# Nanobody contacts on myo-inositol-1(or 4)-monophosphatase

A proline in a strand near the N-terminus of the target, myo-inositol-1(or 4)-monophosphatase, sits at the centre of this binding site. In the starting nanobody (VHH), side chains from CDR1 and CDR2 gather around its ring, while CDR3 runs along the preceding stretch and reaches a nearby helix.

Target sequence: MRHALPPDSPAEEASEDARPLLWPVDAAPGPGLSGLWLGNLAAAEEAQALQGAGITTTLNLAMNLNPGPLALPEGGHVRRHQIGLLDGPGNAPQLLAAAVLLIDGLASCYTPPKPHYPPHQPGGLLVHCRGGRSRSVTVLALWLHLRRSARFPTLEAALAHLRQLRALPDSYPLPPMLALARQALDAGGLRP

Starting nanobody: EVQLLESGGGLVQPGGSLRLSCAASGRTQRVIAMGWFRQAPGKGREFVATIIWLFGRTYYGDSVKGRFTISRDNSKNTAYLQMNSLRAEDTAVYYCAALNAVVWPGDIRSDAGYWGQGTQVTVSS

The two are predicted to dock like this:
């Protein structure tokens, strides 16, 4: 058994980022998805990790990442979505809102491919960025607050939960991402 | 921290059954999966089975698929491994593990993970 490094320095983050890592976020987001996952880019590019978790769809929140087509070992291809965000200031809050609504749309009803499209099976959704520390945590915290409000009555409660799940220091998510999430909430239109 | 209390090993004839238990206590909210690994004499540690705690979803190593079943009791923070149709090659020390992240298949990370003391299972005529 390999001794793990704490993930709070650049060298330790780089070591962590090289390993496919997944954290379960929600067991039943809706009838179109069997689960909702947080993870890193390494997981999004590792067919064995995705197959093992039952993940068939990814949402990439990083502007600077373009994971390629990926076949799953037991058949079908990963269905990939992207809503690219900077890890700093300059993002429109509507992009966070779009990410939340995309999760809702995927969760609401499974859309099978036409026969000539890449084959795809229902499964879980992986929401990721490079490391699974800031952009993806922020979008998932917003989704949890809005769609699991009895358990997460504030954005801060959802953030605290995800920090504990992901074992993050208080420096994550980055302050510009937190400000962006607040702006998306203040704009309205996301509550059911 | 998380403490794991294992039970249920022993000696059994080929074709027999055993049930292992692993009860977690302490700071269990950080446990996202529980499972078993096994180590036969002179061999490396082999993945046996895992259950994702939040989802209840189960995964098995190829050598045990169809014969072993992992389950959980959320109220007791306890995982169970039902081992049926046991074979001589199942003889090993079985280690319960509690994990704080999941990398699949067979590469379960234990960054702050916890291991039980191990339970001997011997399948012999």
């Amino acid at each position: 058994m390999r001794h793990a490094l704490p993930p709070d320095s650049p060298a330790e983050e780089a070591s962590e980022d090289a390993r496919p890592l997944l954290w379960p976020v929600d067991a039943a987001p809706g009838p179109g998805l069997s689960g909702l996952w947080l993870g890193n880019l390494a997981a999004a590019e590792e067919a064995q990790a995705l197959q093992g978790a039952g993940i068939t769809t990814t949402l990439n929140l990083a502007m600077n990442l373009n994971p390629g087509p990926l076949a799953l070992p037991e058949g079908g291809h990963v269905r990939r979505h992207q809503i690219g965000l900077l890890d700093g200031p300059g993002n429109a809050p509507q992009l966070l809102a779009a990410a939340v609504l995309l999760i809702d749309g995927l969760a609401s009803c499974y859309t099978p491919p036409k026969p000539h499209y890449p084959p795809h099976q229902p499964g879980g959704l992986l929401v990721h960025c490079r490391g699974g520390r800031s952009r993806s945590v922020t979008v998932l915290a917003l989704w949890l607050h809005l769609r699991r409000s009895a358990r997460f009555p504030t954005l801060e409660a959802a953030l605290a939960h995800l920090r504990q799940l992901r074992a993050l220091p208080d420096s994550y998510p980055l302050p510009p991402m937190l400000a962006l999430a607040r702006q998306a909430l203040d704009a309205g239109g996301l509550r059911p | 921290e998380v403490q794991l209390l294992e039970s249920g090993g022993g000696l059994v004839q080929p074709g027999g059954s055993l049930r292992l238990s692993c009860a977690a206590s302490g700071r269990t909210q950080r446990v996202i999966a529980m499972g078993w690994f096994r180590q036969a004499p002179g061999k490396g540690r082999e993945f046996v089975a895992t259950i994702i705690w939040l989802f209840g979803r189960t995964y098995y190593g190829d050598s045990v698929k169809g014969r072993f079943t992992i389950s959980r009791d959320n109220s007791k923070n306890t995982a169970y491994l039902q081992m049926n149709s046991l074979r001589a090659e199942d003889t090993a020390v079985y280690y319960c593990a509690a994990l704080n992240a999941v990398v699949w298949p067979g590469d379960i990370r234990s960054d702050a993970g916890y291991w039980g003391q191990g339970t001997q299972v011997t399948v012999s005529s």

All structures and changes in binding described here are computational predictions, with no laboratory measurement behind them. Each design mutates the parent sequence, meaning the best one so far, and is compared with it. Residues are numbered sequentially along each chain, not by an antibody scheme.

## CDR2 and CDR3 along the target strand

Leu54Phe makes the modelled interaction much weaker. In the parent sequence, the binder's Leu54 lies against target Pro24, Val25 and Asp26, whereas the mutant has no reliably predicted binding mode. A rigid aromatic ring may be too bulky for this close fit against the strand.

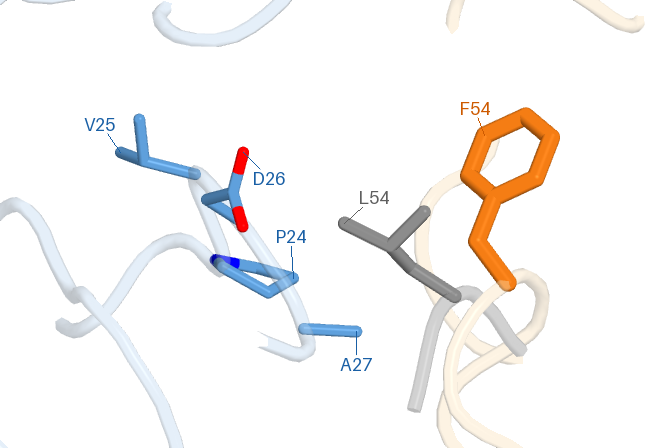
Leu54Phe beside target Pro24, Val25, Asp26 and Ala27, with the old side chain in gray, the new one in orange and target residues in blue. Throughout, dashed lines are the polar contacts of just the one model drawn; the text follows the consensus of the predictions, so the two can differ.

With Asn100Leu in CDR3, the modelled interaction is essentially unchanged. Both residues hydrogen-bond to target Trp23 through their own backbone, which probably explains why a polar amide can give way to a hydrocarbon. The parent sequence keeps Asn100.

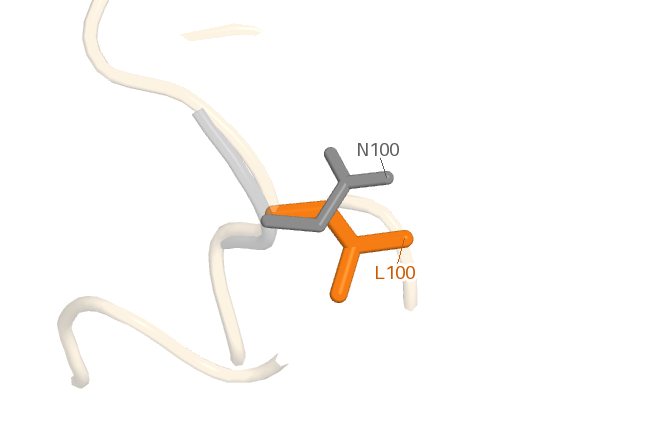
Asn100Leu, with no target residue near enough to be shown.

## CDR2 between the strand and the helix

Arg57Gln weakens the modelled interaction. The binder's Arg57 donates a hydrogen bond to the backbone of Ala53, at the end of a target helix, and the glutamine design cannot be placed with confidence. Glutamine is also a donor, but it is shorter and uncharged, so it may not reach or hold that carbonyl.

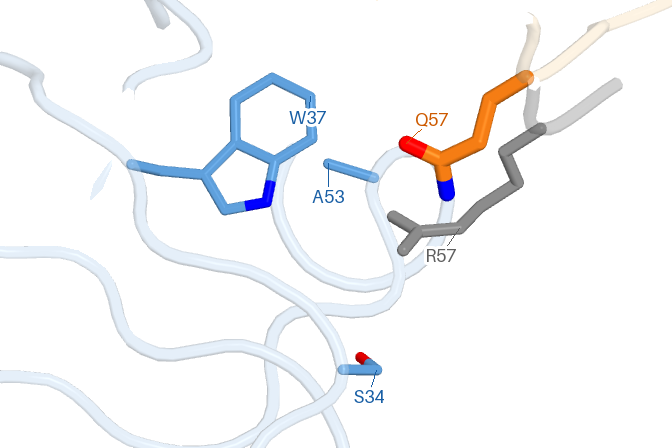
Arg57Gln near target Ser34, Trp37 and Ala53.

The modelled interaction also gets weaker with Arg57Trp. Again the parent's bond to target Ala53 gives way to an uncertain pose. Size alone seems not to replace arginine, whose flexible chain can present its donors in ways a stiff indole cannot.

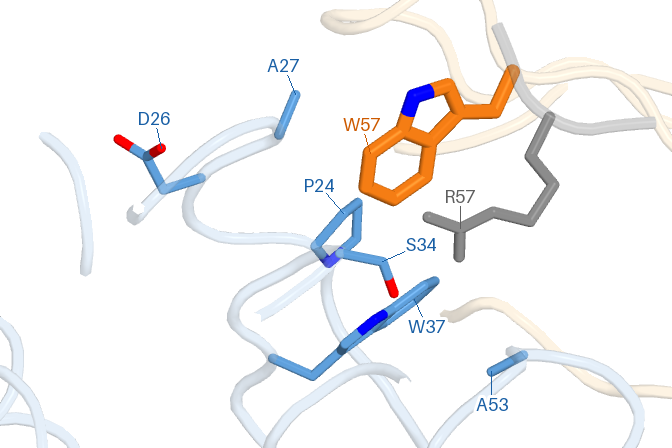
Arg57Trp among target Pro24, Asp26, Ala27, Ser34, Trp37 and Ala53.

Phe55Val gives a weaker modelled interaction. The binder's Phe55 spreads across target Pro24, Asp26, Ala27, Gly35 and Trp37, while the valine design has no dependable pose. Valine is hydrophobic too, but probably too short to span this patch.

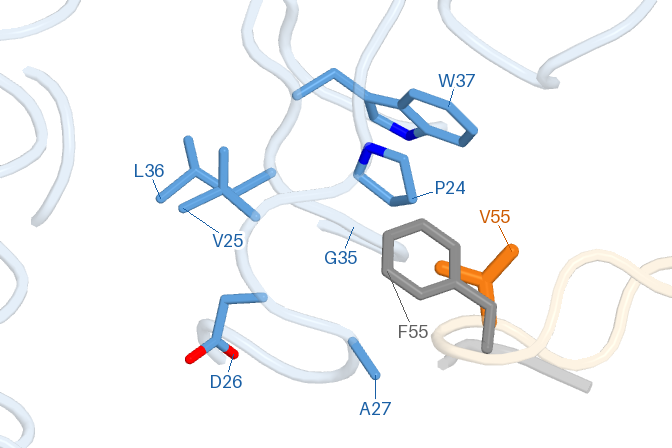
Phe55Val with target Pro24 to Ala27 and Gly35 to Trp37.

After Ile52Trp, the modelled interaction is far weaker. The binder's Ile52 rests on target Pro24, and with tryptophan in its place the arrangement of the complex becomes uncertain. The likely cause is crowding where several side chains already meet over the proline.

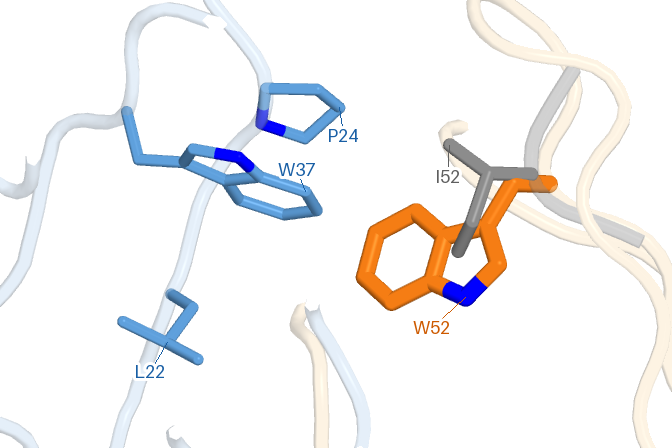
Ile52Trp near target Leu22, Pro24 and Trp37.

Trp53Leu strengthens the modelled interaction. Neither residue makes consistent contact with the target, so the contacts do not explain the gain. A smaller side chain might help CDR2 settle around neighbouring Ile52, Leu54 and Phe55. This design becomes the parent sequence.

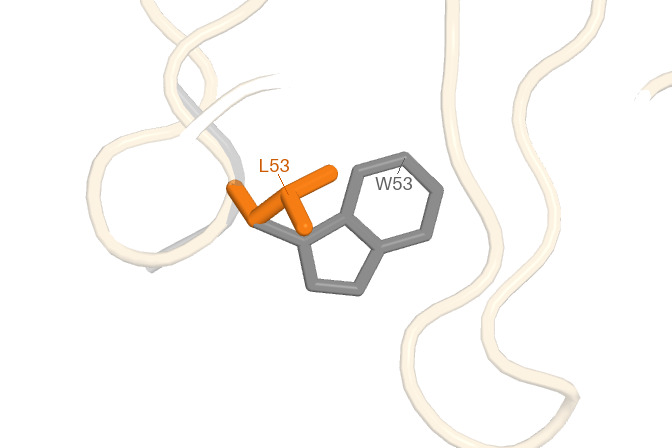
Trp53Leu, with no target residue within drawing range.

## Contacts around the target helix

Together, Tyr59Val and Pro105Gln make the modelled interaction weaker. The binder's Tyr59 sits against target Gly52 and hydrogen-bonds to its backbone, whereas valine lacks the hydroxyl and only grazes that residue. Pro105, which touched target Gln48 at the start, has no persistent contact in the current parent, and glutamine merely brushes target Arg19. Binder Leu54 also loses its contact with target Asp26. The missing tyrosine is a plausible cause, but the two mutations are not tested separately.

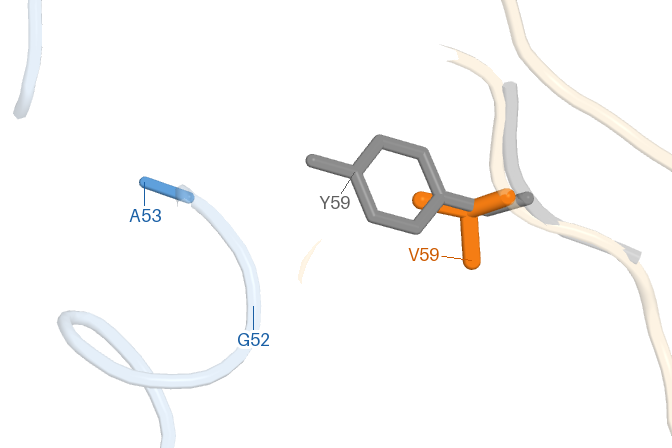
Tyr59Val beside target Gly52 and Ala53.

Pairing Val102Ile with Pro105Leu yields a stronger modelled interaction. Binder Ile102 keeps valine's backbone-to-backbone hydrogen bond with target Leu22 and adds packing against target Trp37. Leu105, like the proline before it, finds no steady partner. Isoleucine's extra carbon may fill a hydrophobic gap, or removing proline may relax CDR3, and neither can take the credit alone. Both mutations pass into the parent sequence.

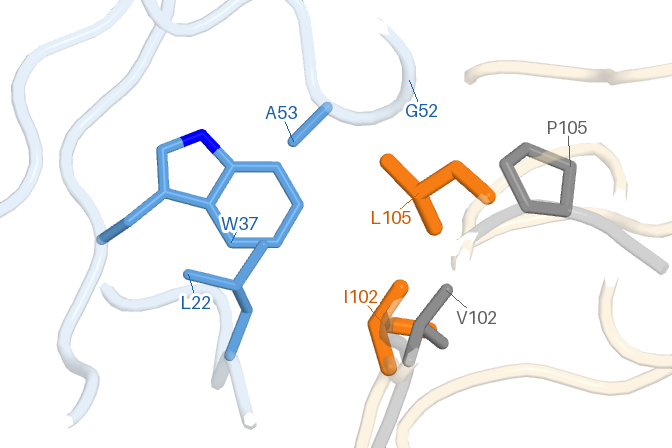
Val102Ile and Pro105Leu with target Leu22, Trp37, Gly52 and Ala53.

Phe55Tyr combined with Arg57Leu leaves the modelled interaction much weaker. Binder Tyr55 retains most of phenylalanine's packing, though not on target Gly35, and forms hydrogen bonds to the backbone of target Val25, Asp26 and Leu36. Leu57 loses the bond to target Ala53 and gains no lasting contact. The added hydrogen bonds do not rescue the design. Losing arginine may account for part of the drop, and burying a hydroxyl may carry its own cost, but the shares are unknown.

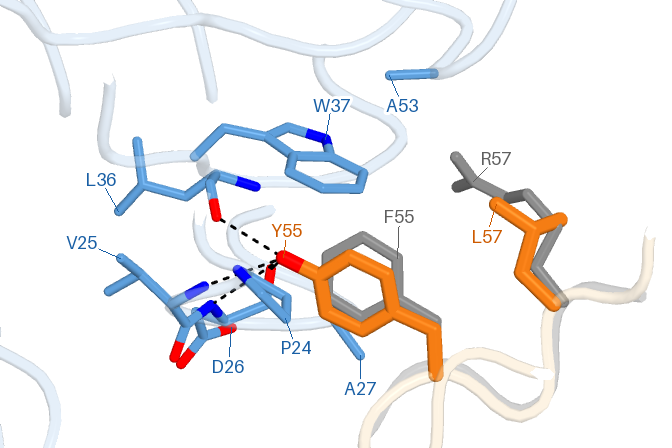
Phe55Tyr and Arg57Leu with target Pro24 to Ala27, Leu36, Trp37 and Ala53.

## The loops at either side of the strand

Val103Thr leaves the modelled interaction about level. The binder's Val103 packs against target Leu21, while the similarly shaped threonine instead hydrogen-bonds to the backbone of target Pro20. A small hydrophobic contact appears to be traded for a polar one of similar worth. Valine stays.

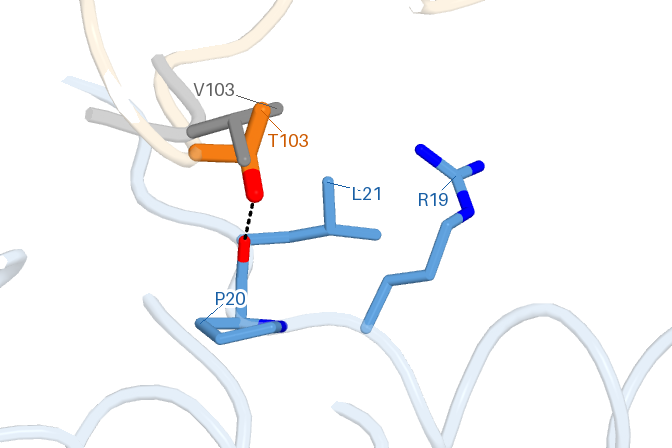
Val103Thr next to target Arg19, Pro20 and Leu21.

Back in CDR2, Arg57Ser results in a weaker modelled interaction. The hydrogen bond to target Ala53 disappears, and serine makes no regular contact of its own. As with the other replacements here, the likely shortfall is the lack of a long, flexible, charged donor.

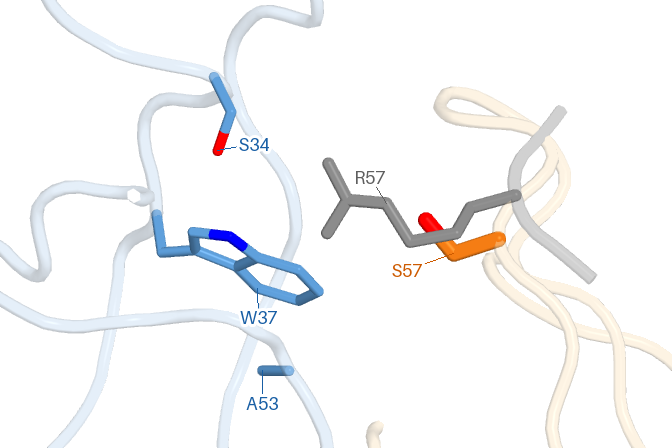
Arg57Ser near target Ser34, Trp37 and Ala53.

## CDR1 and CDR2 around the central proline

With Ile32Leu and Val103Ile, the modelled interaction weakens. Binder Ile32 touches target Trp23 and Pro24 in the current parent, and leucine extends this to Leu165. Ile103 adds target Arg19 to the existing Leu21 contact, and binder Trp104 gains a hydrogen bond to the backbone of target Gln48. These additions do not explain the decline, which cannot be assigned to either mutation. More contacts need not mean a better fit.

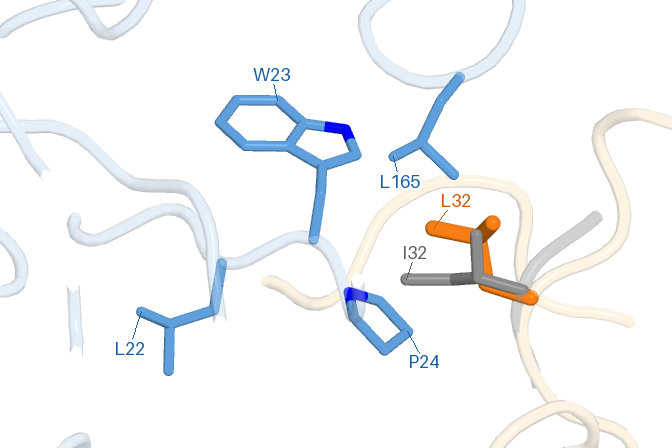
Ile32Leu with target Leu22, Trp23, Pro24 and Leu165.

The modelled interaction becomes far weaker when Leu54Tyr accompanies Asn100Glu. The parent has Leu54 on target Pro24, Val25 and Asp26, and the Asn100 backbone bonded to target Trp23, but this design has no trustworthy pose. The result resembles Leu54Phe and suggests that position 54 suits aromatic rings poorly, although the new negative charge at 100 could also contribute.

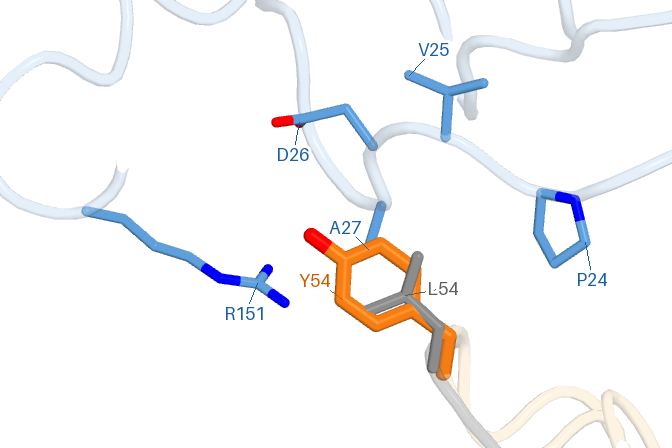
Leu54Tyr with target Pro24 to Ala27 and Arg151.

Phe55Trp makes the modelled interaction weaker. The indole still covers target Pro24, Asp26, Ala27 and Trp37, and touches Val25 in place of Gly35. Its neighbours suffer, however: binder Leu54 comes away from target Pro24 and Val25, and binder Arg57 loses its bond to target Ala53. The larger ring seems to make room at the expense of the rest of CDR2.

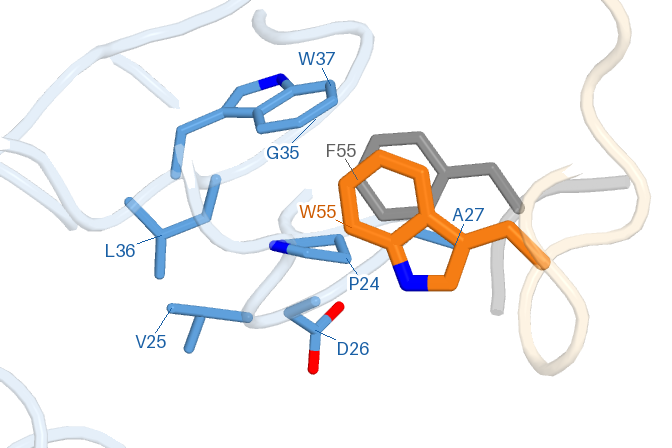
Phe55Trp with target Pro24 to Ala27 and Gly35 to Trp37.

Ile32Val produces a stronger modelled interaction. The shorter binder side chain keeps target Pro24 and gives up Trp23, while binder Trp104 gains packing on target Leu22 and Ala53. Trimming CDR1 may let CDR3 sit closer to the target. The mutation is carried forward.

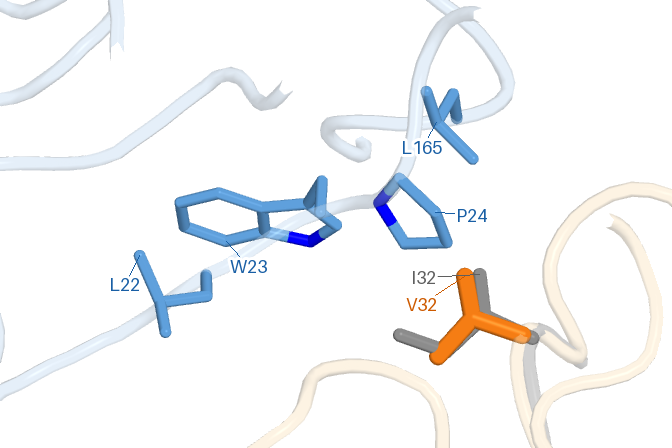
Ile32Val with target Leu22, Trp23, Pro24 and Leu165.

## The assembled interface

The best design overall carries Ile32Val, Trp53Leu, Val102Ile and Pro105Leu. Its modelled interaction is much stronger than that of the starting nanobody, although confidence in the predicted interface is only moderate.

Final nanobody: EVQLLESGGGLVQPGGSLRLSCAASGRTQRVVAMGWFRQAPGKGREFVATIILLFGRTYYGDSVKGRFTISRDNSKNTAYLQMNSLRAEDTAVYYCAALNAIVWLGDIRSDAGYWGQGTQVTVSS

In this model, binder Ile102 packs on target Leu22 rather than Trp37, which now touches binder Ile52 as well as Phe55. At the margins, binder Leu105 rests on target Pro20 and binder Arg30 on target Ala167.

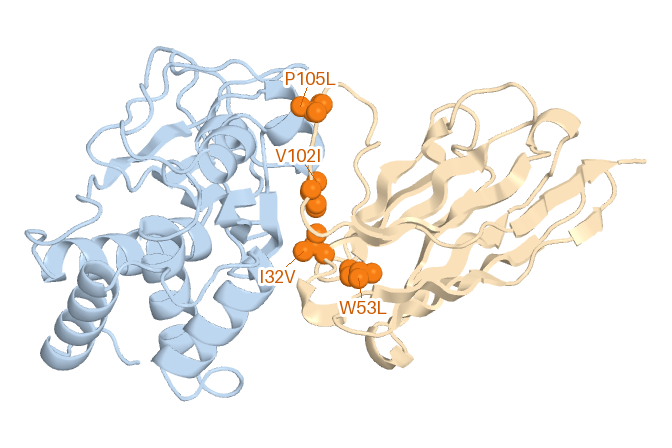
The whole final complex, with the target in pale blue, the binder in pale orange and side chains that differ from the start as orange spheres.

## What the target surface favors

The predictions favor closely fitted hydrophobic side chains around target Pro24 and Trp37: valine at binder position 32, isoleucine at 52, leucine at 54 and phenylalanine at 55. At the end of the target helix they favor long hydrogen-bond donors, with Arg57 reaching the backbone of Ala53 and, less certainly, Tyr59 reaching that of Gly52.

CDR3 holds the strand through backbone hydrogen bonds from binder positions 100 and 102 to target Trp23 and Leu22. Position 100 accepts asparagine or leucine, and 103 accepts valine or threonine. Ile102 and Leu105 are favored as a pair, and leucine is preferred to tryptophan at 53 despite making no steady contact. Binder Trp104 against the helix and the salt bridge from binder Asp111 to target Arg19 are present in both the starting and final models, but neither is tested by mutation.

The predictions argue against large aromatics at binder positions 52 and 54, against shrinking or enlarging Phe55, and against replacing Arg57. Extra bulk is best avoided wherever it disturbs a neighbour's contacts.